# Fitting a nanobody to a DUF1642 domain

How does a protein grip a surface that mixes charged and greasy groups? The site on this DUF1642 domain-containing protein from Lactobacillaceae has a helix bearing acids, hydrophobic side chains and an arginine, with a strand alongside. A binder must shield the nonpolar patches without stranding charges away from water.

Target sequence: MPDDLPVIPMAAGDEIEIAKMRGQSIIELLEPLYSTDTLKTSQSVTGVWTWAVDHSDTFARAWLLGVWRVEETGEIVKLEAEK

Starting nanobody: QVQLVESGGGLVQAGGSLRLSCAASGRNFRIGPMGWFRQAPGKEREFVAVVNWSGGRTDYAHSVKGRFTISRDNAKNTVYLQMNSLKPEDTAVYYCAVYARDEGGYAKYYWGQGTQVTVSS

A model of the two together, with the target as the first chain:
Amino acid sequence: MPDDLPVIPMAAGDEIEIAKMRGQSIIELLEPLYSTDTLKTSQSVTGVWTWAVDHSDTFARAWLLGVWRVEETGEIVKLEAEK
Amino acid sequence: QVQLVESGGGLVQAGGSLRLSCAASGRNFRIGPMGWFRQAPGKEREFVAVVNWSGGRTDYAHSVKGRFTISRDNAKNTVYLQMNSLKPEDTAVYYCAVYARDEGGYAKYYWGQGTQVTVSS
Repeated sequence: MPDDLPVIPMAAGDEIEIAKMRGQSIIELLEPLYSTDTLKTSQSVTGVWTWAVDHSDTFARAWLLGVWRVEETGEIVKLEAEK
Repeated sequence: QVQLVESGGGLVQAGGSLRLSCAASGRNFRIGPMGWFRQAPGKEREFVAVVNWSGGRTDYAHSVKGRFTISRDNAKNTVYLQMNSLKPEDTAVYYCAVYARDEGGYAKYYWGQGTQVTVSS
């Protein structure tokens, strides 16, 4: 069992995968946490963004490492390594 | 390996509609997010739409919001793109893409071959 994997909700892993598909940067991934846009601010206080506001280091670490454990299932997700 | 087969492209007049389909198949893979991209002649490939595994989280390029709808049918491992109110600037080759996990837990990115959409004025 890897000791140091970030543990994130499934919905947070979904956001990482979607942002990677879109070719977005970490700044764009985290936008709901710092945007003053009313729609994005509303997202920041509900759902996965409620978790993310309190766990932004863990969320960012999962993004940077490209590997995490899904909180709800215990499964490990590994994004394809860059070559 | 995941194989992707797009269909539904063609020639349509401006203001018309098309529905694209992309079926994913393969062994020992789980299909994650699925999306659509497009490439017009002489331009870089651009993002169009994406949907997560459950279908509950979608996102769109600004240029297609309100006109295009992405959806998926997990029983068929198929993603759809309903394109309404088509404009000549929507003319492009449309590509399906998926982020799928293999047996080792690695999530890999796969592309289809593309289907041509041509919108005449």

Every structure and outcome here comes from computer prediction, with nothing measured at the bench. Numbering runs sequentially along each chain rather than following an antibody scheme, and CDR1 to CDR3 are the nanobody's binding loops. All swaps are in the binder, and each design is compared with the current lead, initially the starting nanobody.

## Arginine 57 to asparagine, tyrosine 106 to phenylalanine

Is this design predicted to bind more strongly or more weakly than the current lead?

Result: Far more weakly.

In the lead, Arg57 in CDR2 forms a salt bridge with target Glu15, while Tyr106 in CDR3 rests against target Lys78 and Glu80. The swaps remove a charge and a hydroxyl. No reliable complex emerges, so the new contacts are unknown.

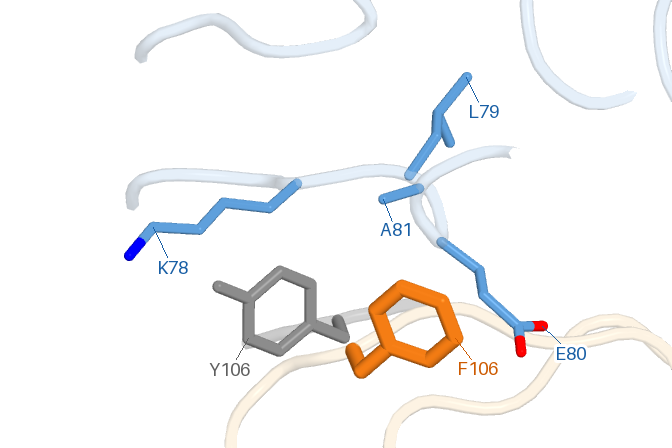
Tyrosine 106 to phenylalanine, overlaid on the lead's pose near Lys78 and Glu80, with the old side chain gray, the new orange and target residues blue. Each close-up shows one of several predicted models, with close polar atoms joined by dashes; the text follows the consensus of the predictions, so the two can differ.

## Arginine 57 to glycine, tyrosine 99 to arginine

How do these swaps affect predicted binding strength?

Result: It falls sharply.

Glycine cannot bridge to target Glu15. In CDR3, a charge replaces the ring that lies against target Glu17, Met21 and Leu79. Either could hurt, and the binder's placement is uncertain.

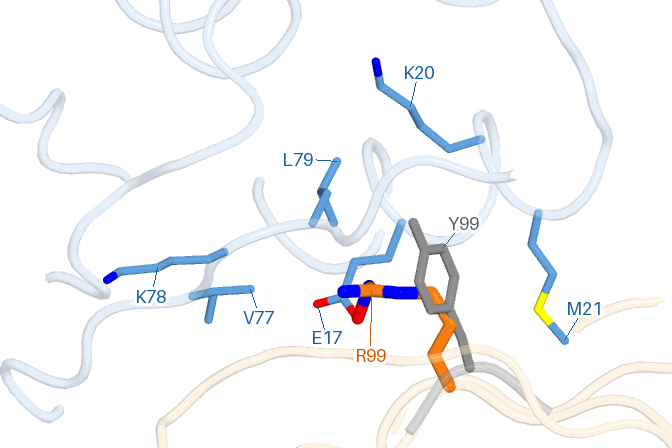
Tyrosine 99 to arginine, near target Glu17, Met21 and Leu79.

## Proline 33 to asparagine, aspartate 59 to proline

Does this pair promote or disrupt the modelled association?

Result: It disrupts association.

Pro33 in CDR1 sits against target Glu17 and Ile18, and Asp59 in CDR2 pairs with target Arg22. Losing a nonpolar ring and a salt bridge plausibly costs grip, though no dependable structure confirms this.

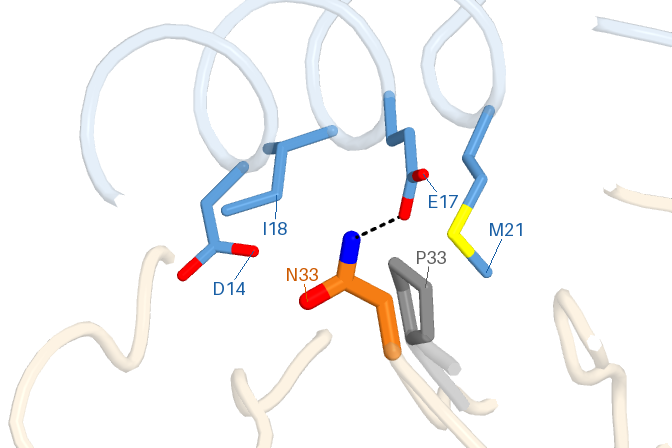
Proline 33 to asparagine, near target Glu17 and Ile18.

## Valine 50 to tryptophan, aspartate 59 to glutamine

How does this design compare with the current lead in predicted affinity?

Result: It falls short.

Val50 in CDR2 meets target Ile18, where tryptophan may be too bulky. Glutamine also lacks the charge that attracts target Arg22. The model cannot place this design with confidence.

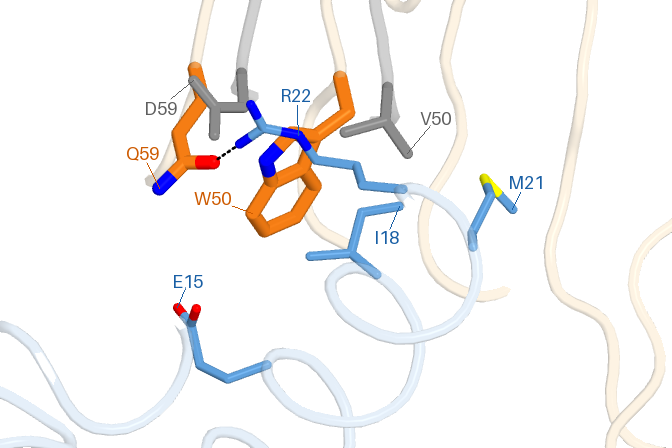
Valine 50 to tryptophan and aspartate 59 to glutamine, near target Ile18 and Arg22.

## Arginine 57 to histidine, lysine 108 to asparagine

Is this pair predicted to be affinity-enhancing, affinity-reducing or neutral?

Result: Affinity-reducing.

Arg57 faces target Glu15, and Lys108 in CDR3 lies against target Glu80. Both replacements are shorter and largely uncharged, probably a poorer match for acids. The binding geometry is unresolved.

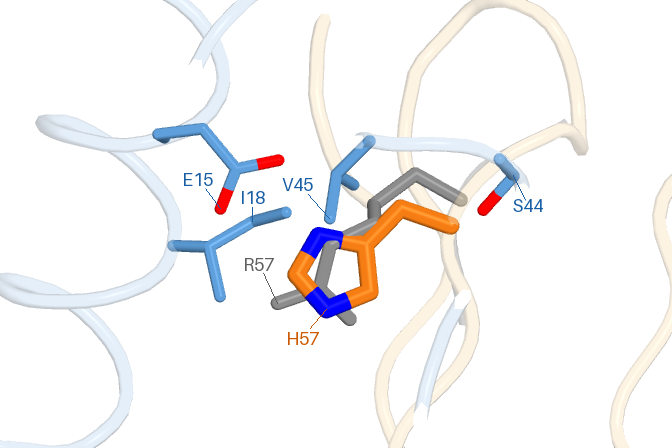
Arginine 57 to histidine, near target Glu15 and Ile18.

## Glycine 35 to phenylalanine, valine 50 to tryptophan

Is this design a stronger or weaker predicted binder than the lead?

Result: Much weaker.

Gly35 in CDR1 just grazes target Met21, and Val50 adjoins target Ile18. Large rings here may crowd out the helix, but there is no trustworthy pose to inspect.

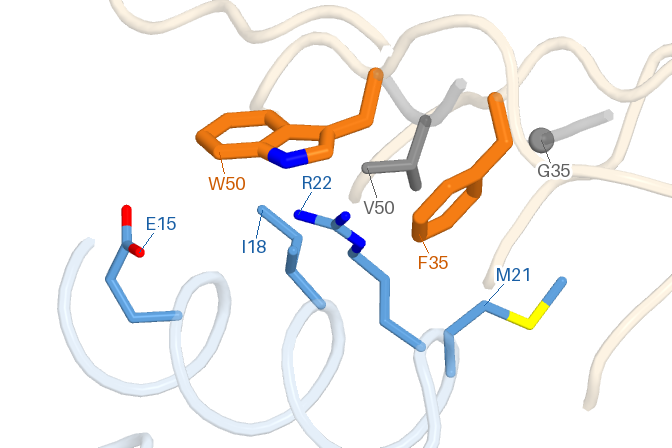
Glycine 35 to phenylalanine and valine 50 to tryptophan, near target Ile18 and Met21.

## Glycine 56 to aspartate, tyrosine 99 to serine

What happens to computed binding strength?

Result: It increases, and this design becomes the lead.

Ser99 gives up tyrosine's packing and hydrogen-bonds to target Glu17. The helix may settle differently: binder Pro33 and Asn52 now lean on target Asp14, and framework Phe37 reaches target Arg22, although binder Tyr109 loses its hydrogen bond to the target's Met21 backbone. Position 56 in CDR2 makes no lasting contact before or after, so serine is the likelier contributor.

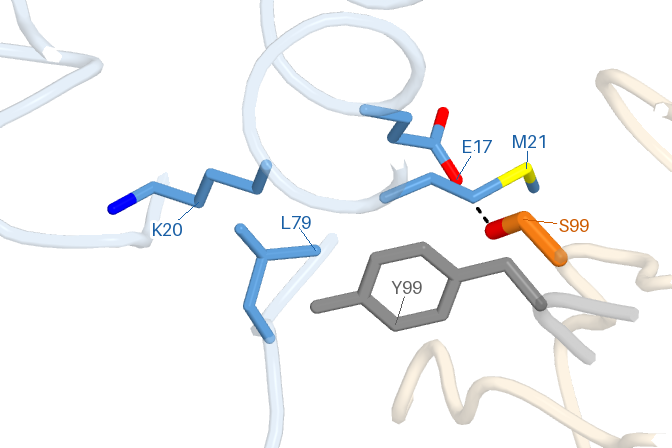
Tyrosine 99 to serine, near target Glu17 and Met21.

## Tyrosine 106 to asparagine, tyrosine 109 to leucine

Is modelled association helped or hindered?

Result: It is helped, and both swaps carry forward.

Asn106 keeps contact with target Glu80 but leaves Lys78. Leu109 in CDR3 drops a hydrogen bond to the target's Glu17 backbone yet stays against Met21, a natural hydrophobic partner. Binder Ser99 nestles against Glu17, while Asn52 eases off target Asp14. These contacts do not clearly explain the gain.

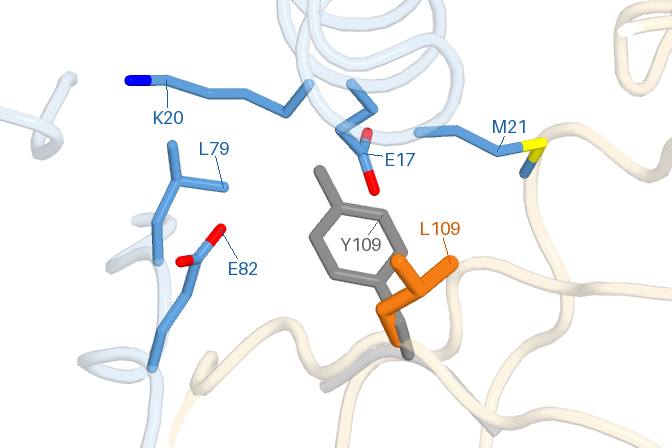
Tyrosine 109 to leucine, near target Glu17 and Met21.

## Tryptophan 53 to proline, alanine 107 to valine

Where does this design stand against the lead in expected affinity?

Result: It outperforms the lead and replaces it.

Trp53 in CDR2 has no stable partner, whereas proline meets target Asp14. Val107 in CDR3 retains alanine's backbone hydrogen bonds to target Lys78 and Glu80 and its contact with Leu79, and also reaches Glu17. Either swap may improve the fit.

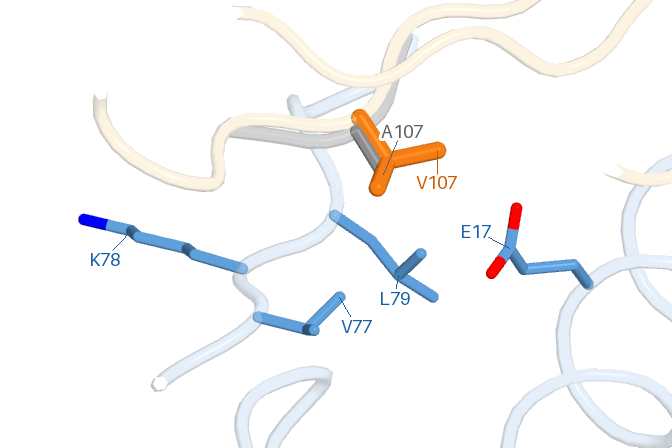
Alanine 107 to valine, near target Glu17 and Leu79.

## Arginine 57 to tyrosine, glycine 105 to tyrosine

Classify this pair's predicted effect on affinity.

Result: Affinity-reducing.

Tyr57 trades the bridge to target Glu15 for packing against Ile18 and Ser44. Tyr105 in CDR3 keeps the backbone hydrogen bond to target Lys78 and adds packing with Ile76 and Lys78, while binder Val107 gains target Val77. The added contact apparently cannot repay the lost charge pair.

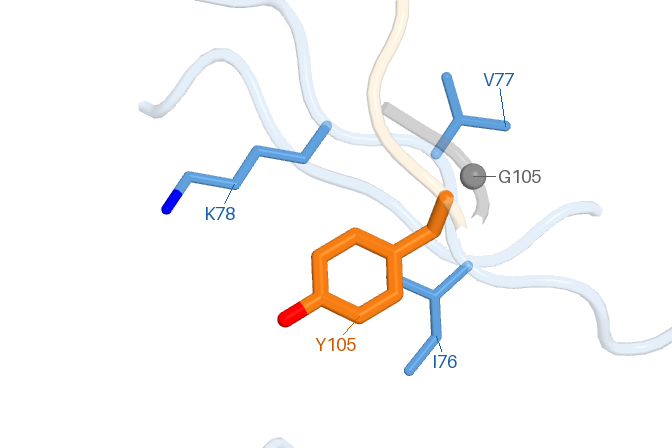
Glycine 105 to tyrosine, near target Ile76 and Lys78.

## Serine 99 to isoleucine, leucine 109 to aspartate

Is predicted binding stronger or weaker than the lead's?

Result: Far weaker.

Isoleucine cannot make serine's hydrogen bond to target Glu17, and aspartate puts a charge where leucine covers target Met21. Both look mismatched, though no credible complex is available to check.

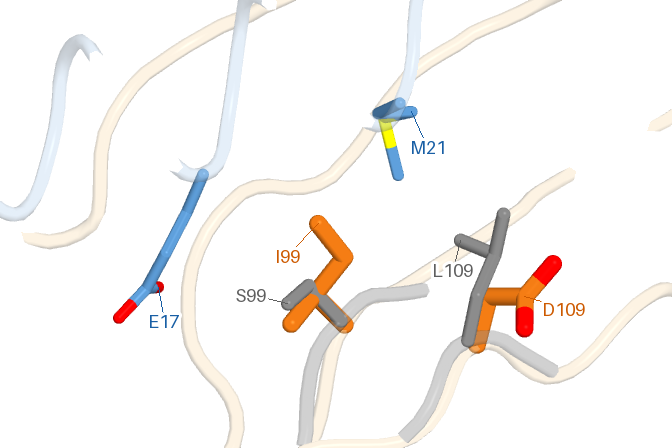
Serine 99 to isoleucine and leucine 109 to aspartate, near target Glu17 and Met21.

## Methionine 34 to phenylalanine, aspartate 56 to glycine

Identify the impact on modelled binding strength.

Result: It is essentially unaffected, so the lead stays.

Either residue at CDR1 position 34 only brushes target Met21, and glycine loses Asp56's faint contact with target Gln43. This suggests that Asp56 matters little.

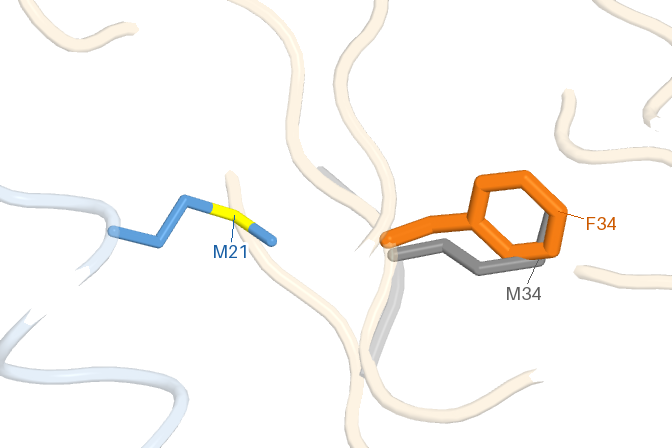
Methionine 34 to phenylalanine, near target Met21.

## Glycine 35 to alanine, valine 107 to threonine

Does this pair alter the predicted association?

Result: Hardly, and the lead is kept.

Ala35, like glycine, merely skims target Met21. Thr107, similar to valine in shape, preserves the backbone bonds and the contact with target Leu79 but leaves Glu17. Binder Phe37 and Ala97 lose packing on the helix, at no evident cost.

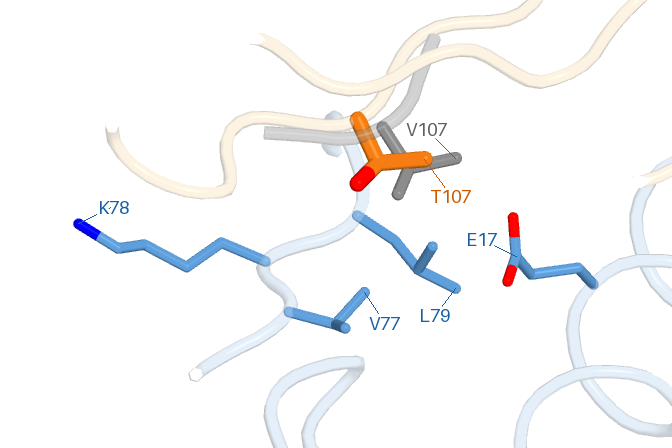
Valine 107 to threonine, near target Glu17 and Leu79.

## Glycine 35 to aspartate, valine 107 to tryptophan

How does computed affinity compare with the lead's?

Result: It falls far short.

Aspartate may bury a charge near target Met21, and tryptophan may overfill valine's space between target Glu17 and Leu79. Without a reliable pose, both remain guesses.

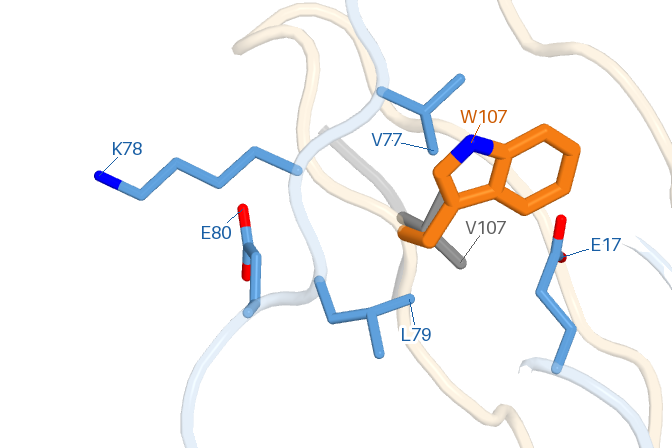
Valine 107 to tryptophan, overlaid on the lead's pose near target Glu17 and Leu79.

## Asparagine 52 to tyrosine, glycine 104 to phenylalanine

Should this pair be expected to enhance affinity, reduce it or be neutral?

Result: About neutral, leaving the lead in place.

Asn52 in CDR2 only skirts target Asp14 and Ile18. Tyrosine presses against these and Glu15, to which it also hydrogen-bonds. CDR3 position 104 stays marginal to target Ile76, and binder Val107 gains target Val77. Why the extra contacts bring no benefit is unclear.

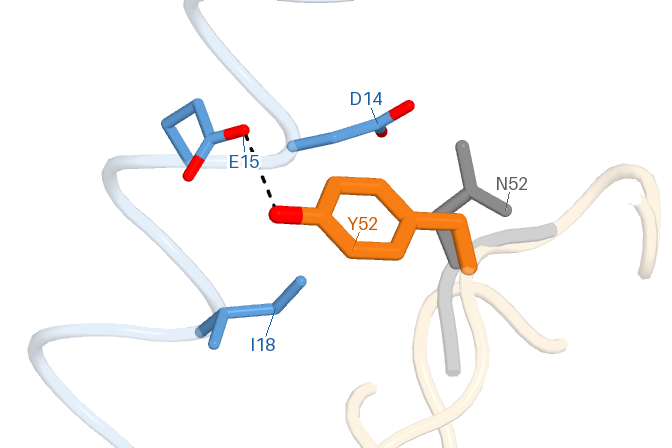
Asparagine 52 to tyrosine, near target Asp14, Glu15 and Ile18.

## Valine 50 to glutamate, valine 107 to glycine

Is this a stronger or weaker binder in the model?

Result: Weaker.

Glu50 still meets target Ile18 and adds a salt bridge to Arg22. Gly107 keeps the backbone bonds but loses packing with target Glu17 and Leu79. That gap, or the new charge beside Ile18, probably outweighs the bridge.

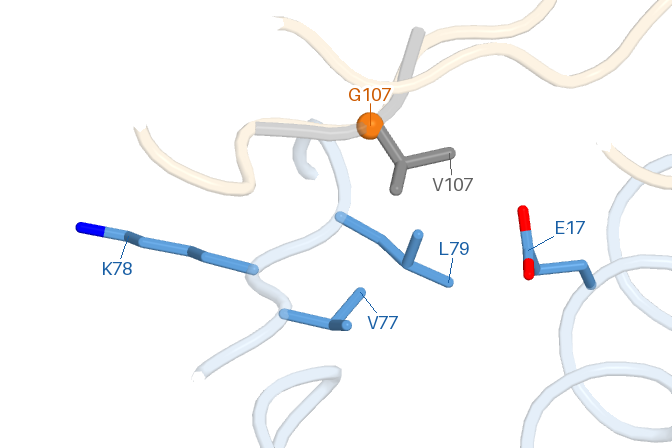
Valine 107 to glycine, near target Glu17 and Leu79.

## Aspartate 56 to glutamate, serine 99 to arginine

What is the effect on predicted binding strength?

Result: It decreases.

Glu56 loses the glancing contact with target Gln43. Arg99 lies against target Glu17 and Met21, hydrogen-bonding to the Glu17 backbone without forming a salt bridge. Its bulk may shift the helix: binder Val50, Asn52 and Val107 gain contacts, but Phe37 leaves target Arg22, Ala97 leaves Met21 and Val107 leaves Glu17.

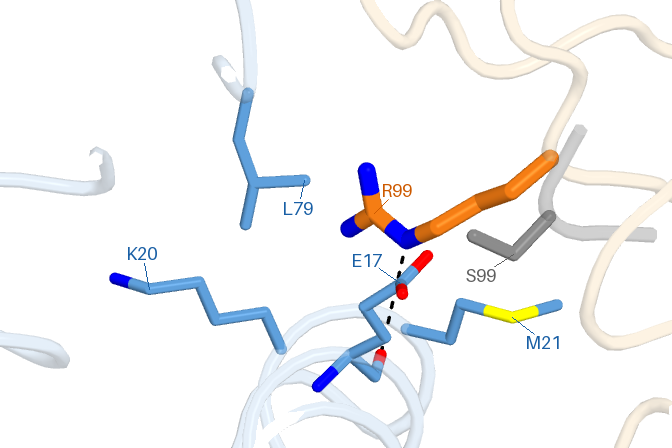
Serine 99 to arginine, near target Glu17 and Met21.

## What this target wants from a binder

The best design overall carries Pro53, Asp56, Ser99, Asn106, Val107 and Leu109. It is predicted to bind far better than the starting nanobody, with a confidently modelled interface.

Final nanobody: QVQLVESGGGLVQAGGSLRLSCAASGRNFRIGPMGWFRQAPGKEREFVAVVNPSGDRTDYAHSVKGRFTISRDNAKNTVYLQMNSLKPEDTAVYYCAVSARDEGGNVKLYWGQGTQVTVSS

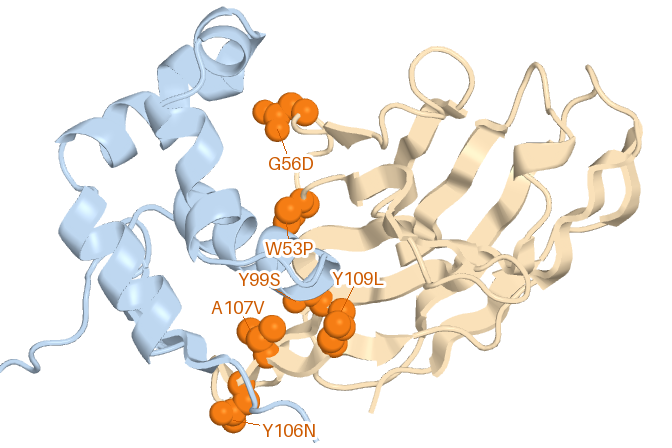
The final complex, with the target pale blue, the binder pale orange and side chains that differ from the start as orange spheres.

Because swaps come in pairs, individual preferences are inferences. The predictions favor a compact, largely nonpolar center: binder Pro33 and Val50 against target Ile18, Phe37, Ala97 and Leu109 against Met21, Phe47 against Arg22, and Pro53 beside Asp14. At binder position 99 they favor small, polar serine, bonded to target Glu17.

Around this center they favor complementary charges: binder Arg57 with target Glu15, Asp59 with Arg22, and Arg30 and Arg101 with Glu75, the last pairings untested by swaps. Every design that replaces Arg57 fares worse.

Along the target's strand edge, they favor backbone hydrogen bonds from binder positions 105 and 107, with valine or threonine at 107 against target Leu79. They disfavor large rings at binder positions 35, 50 and 107, acids at 35, 50 and 109, arginine or isoleucine at 99, and glycine at 107. Extra contacts alone do not ensure better predicted binding.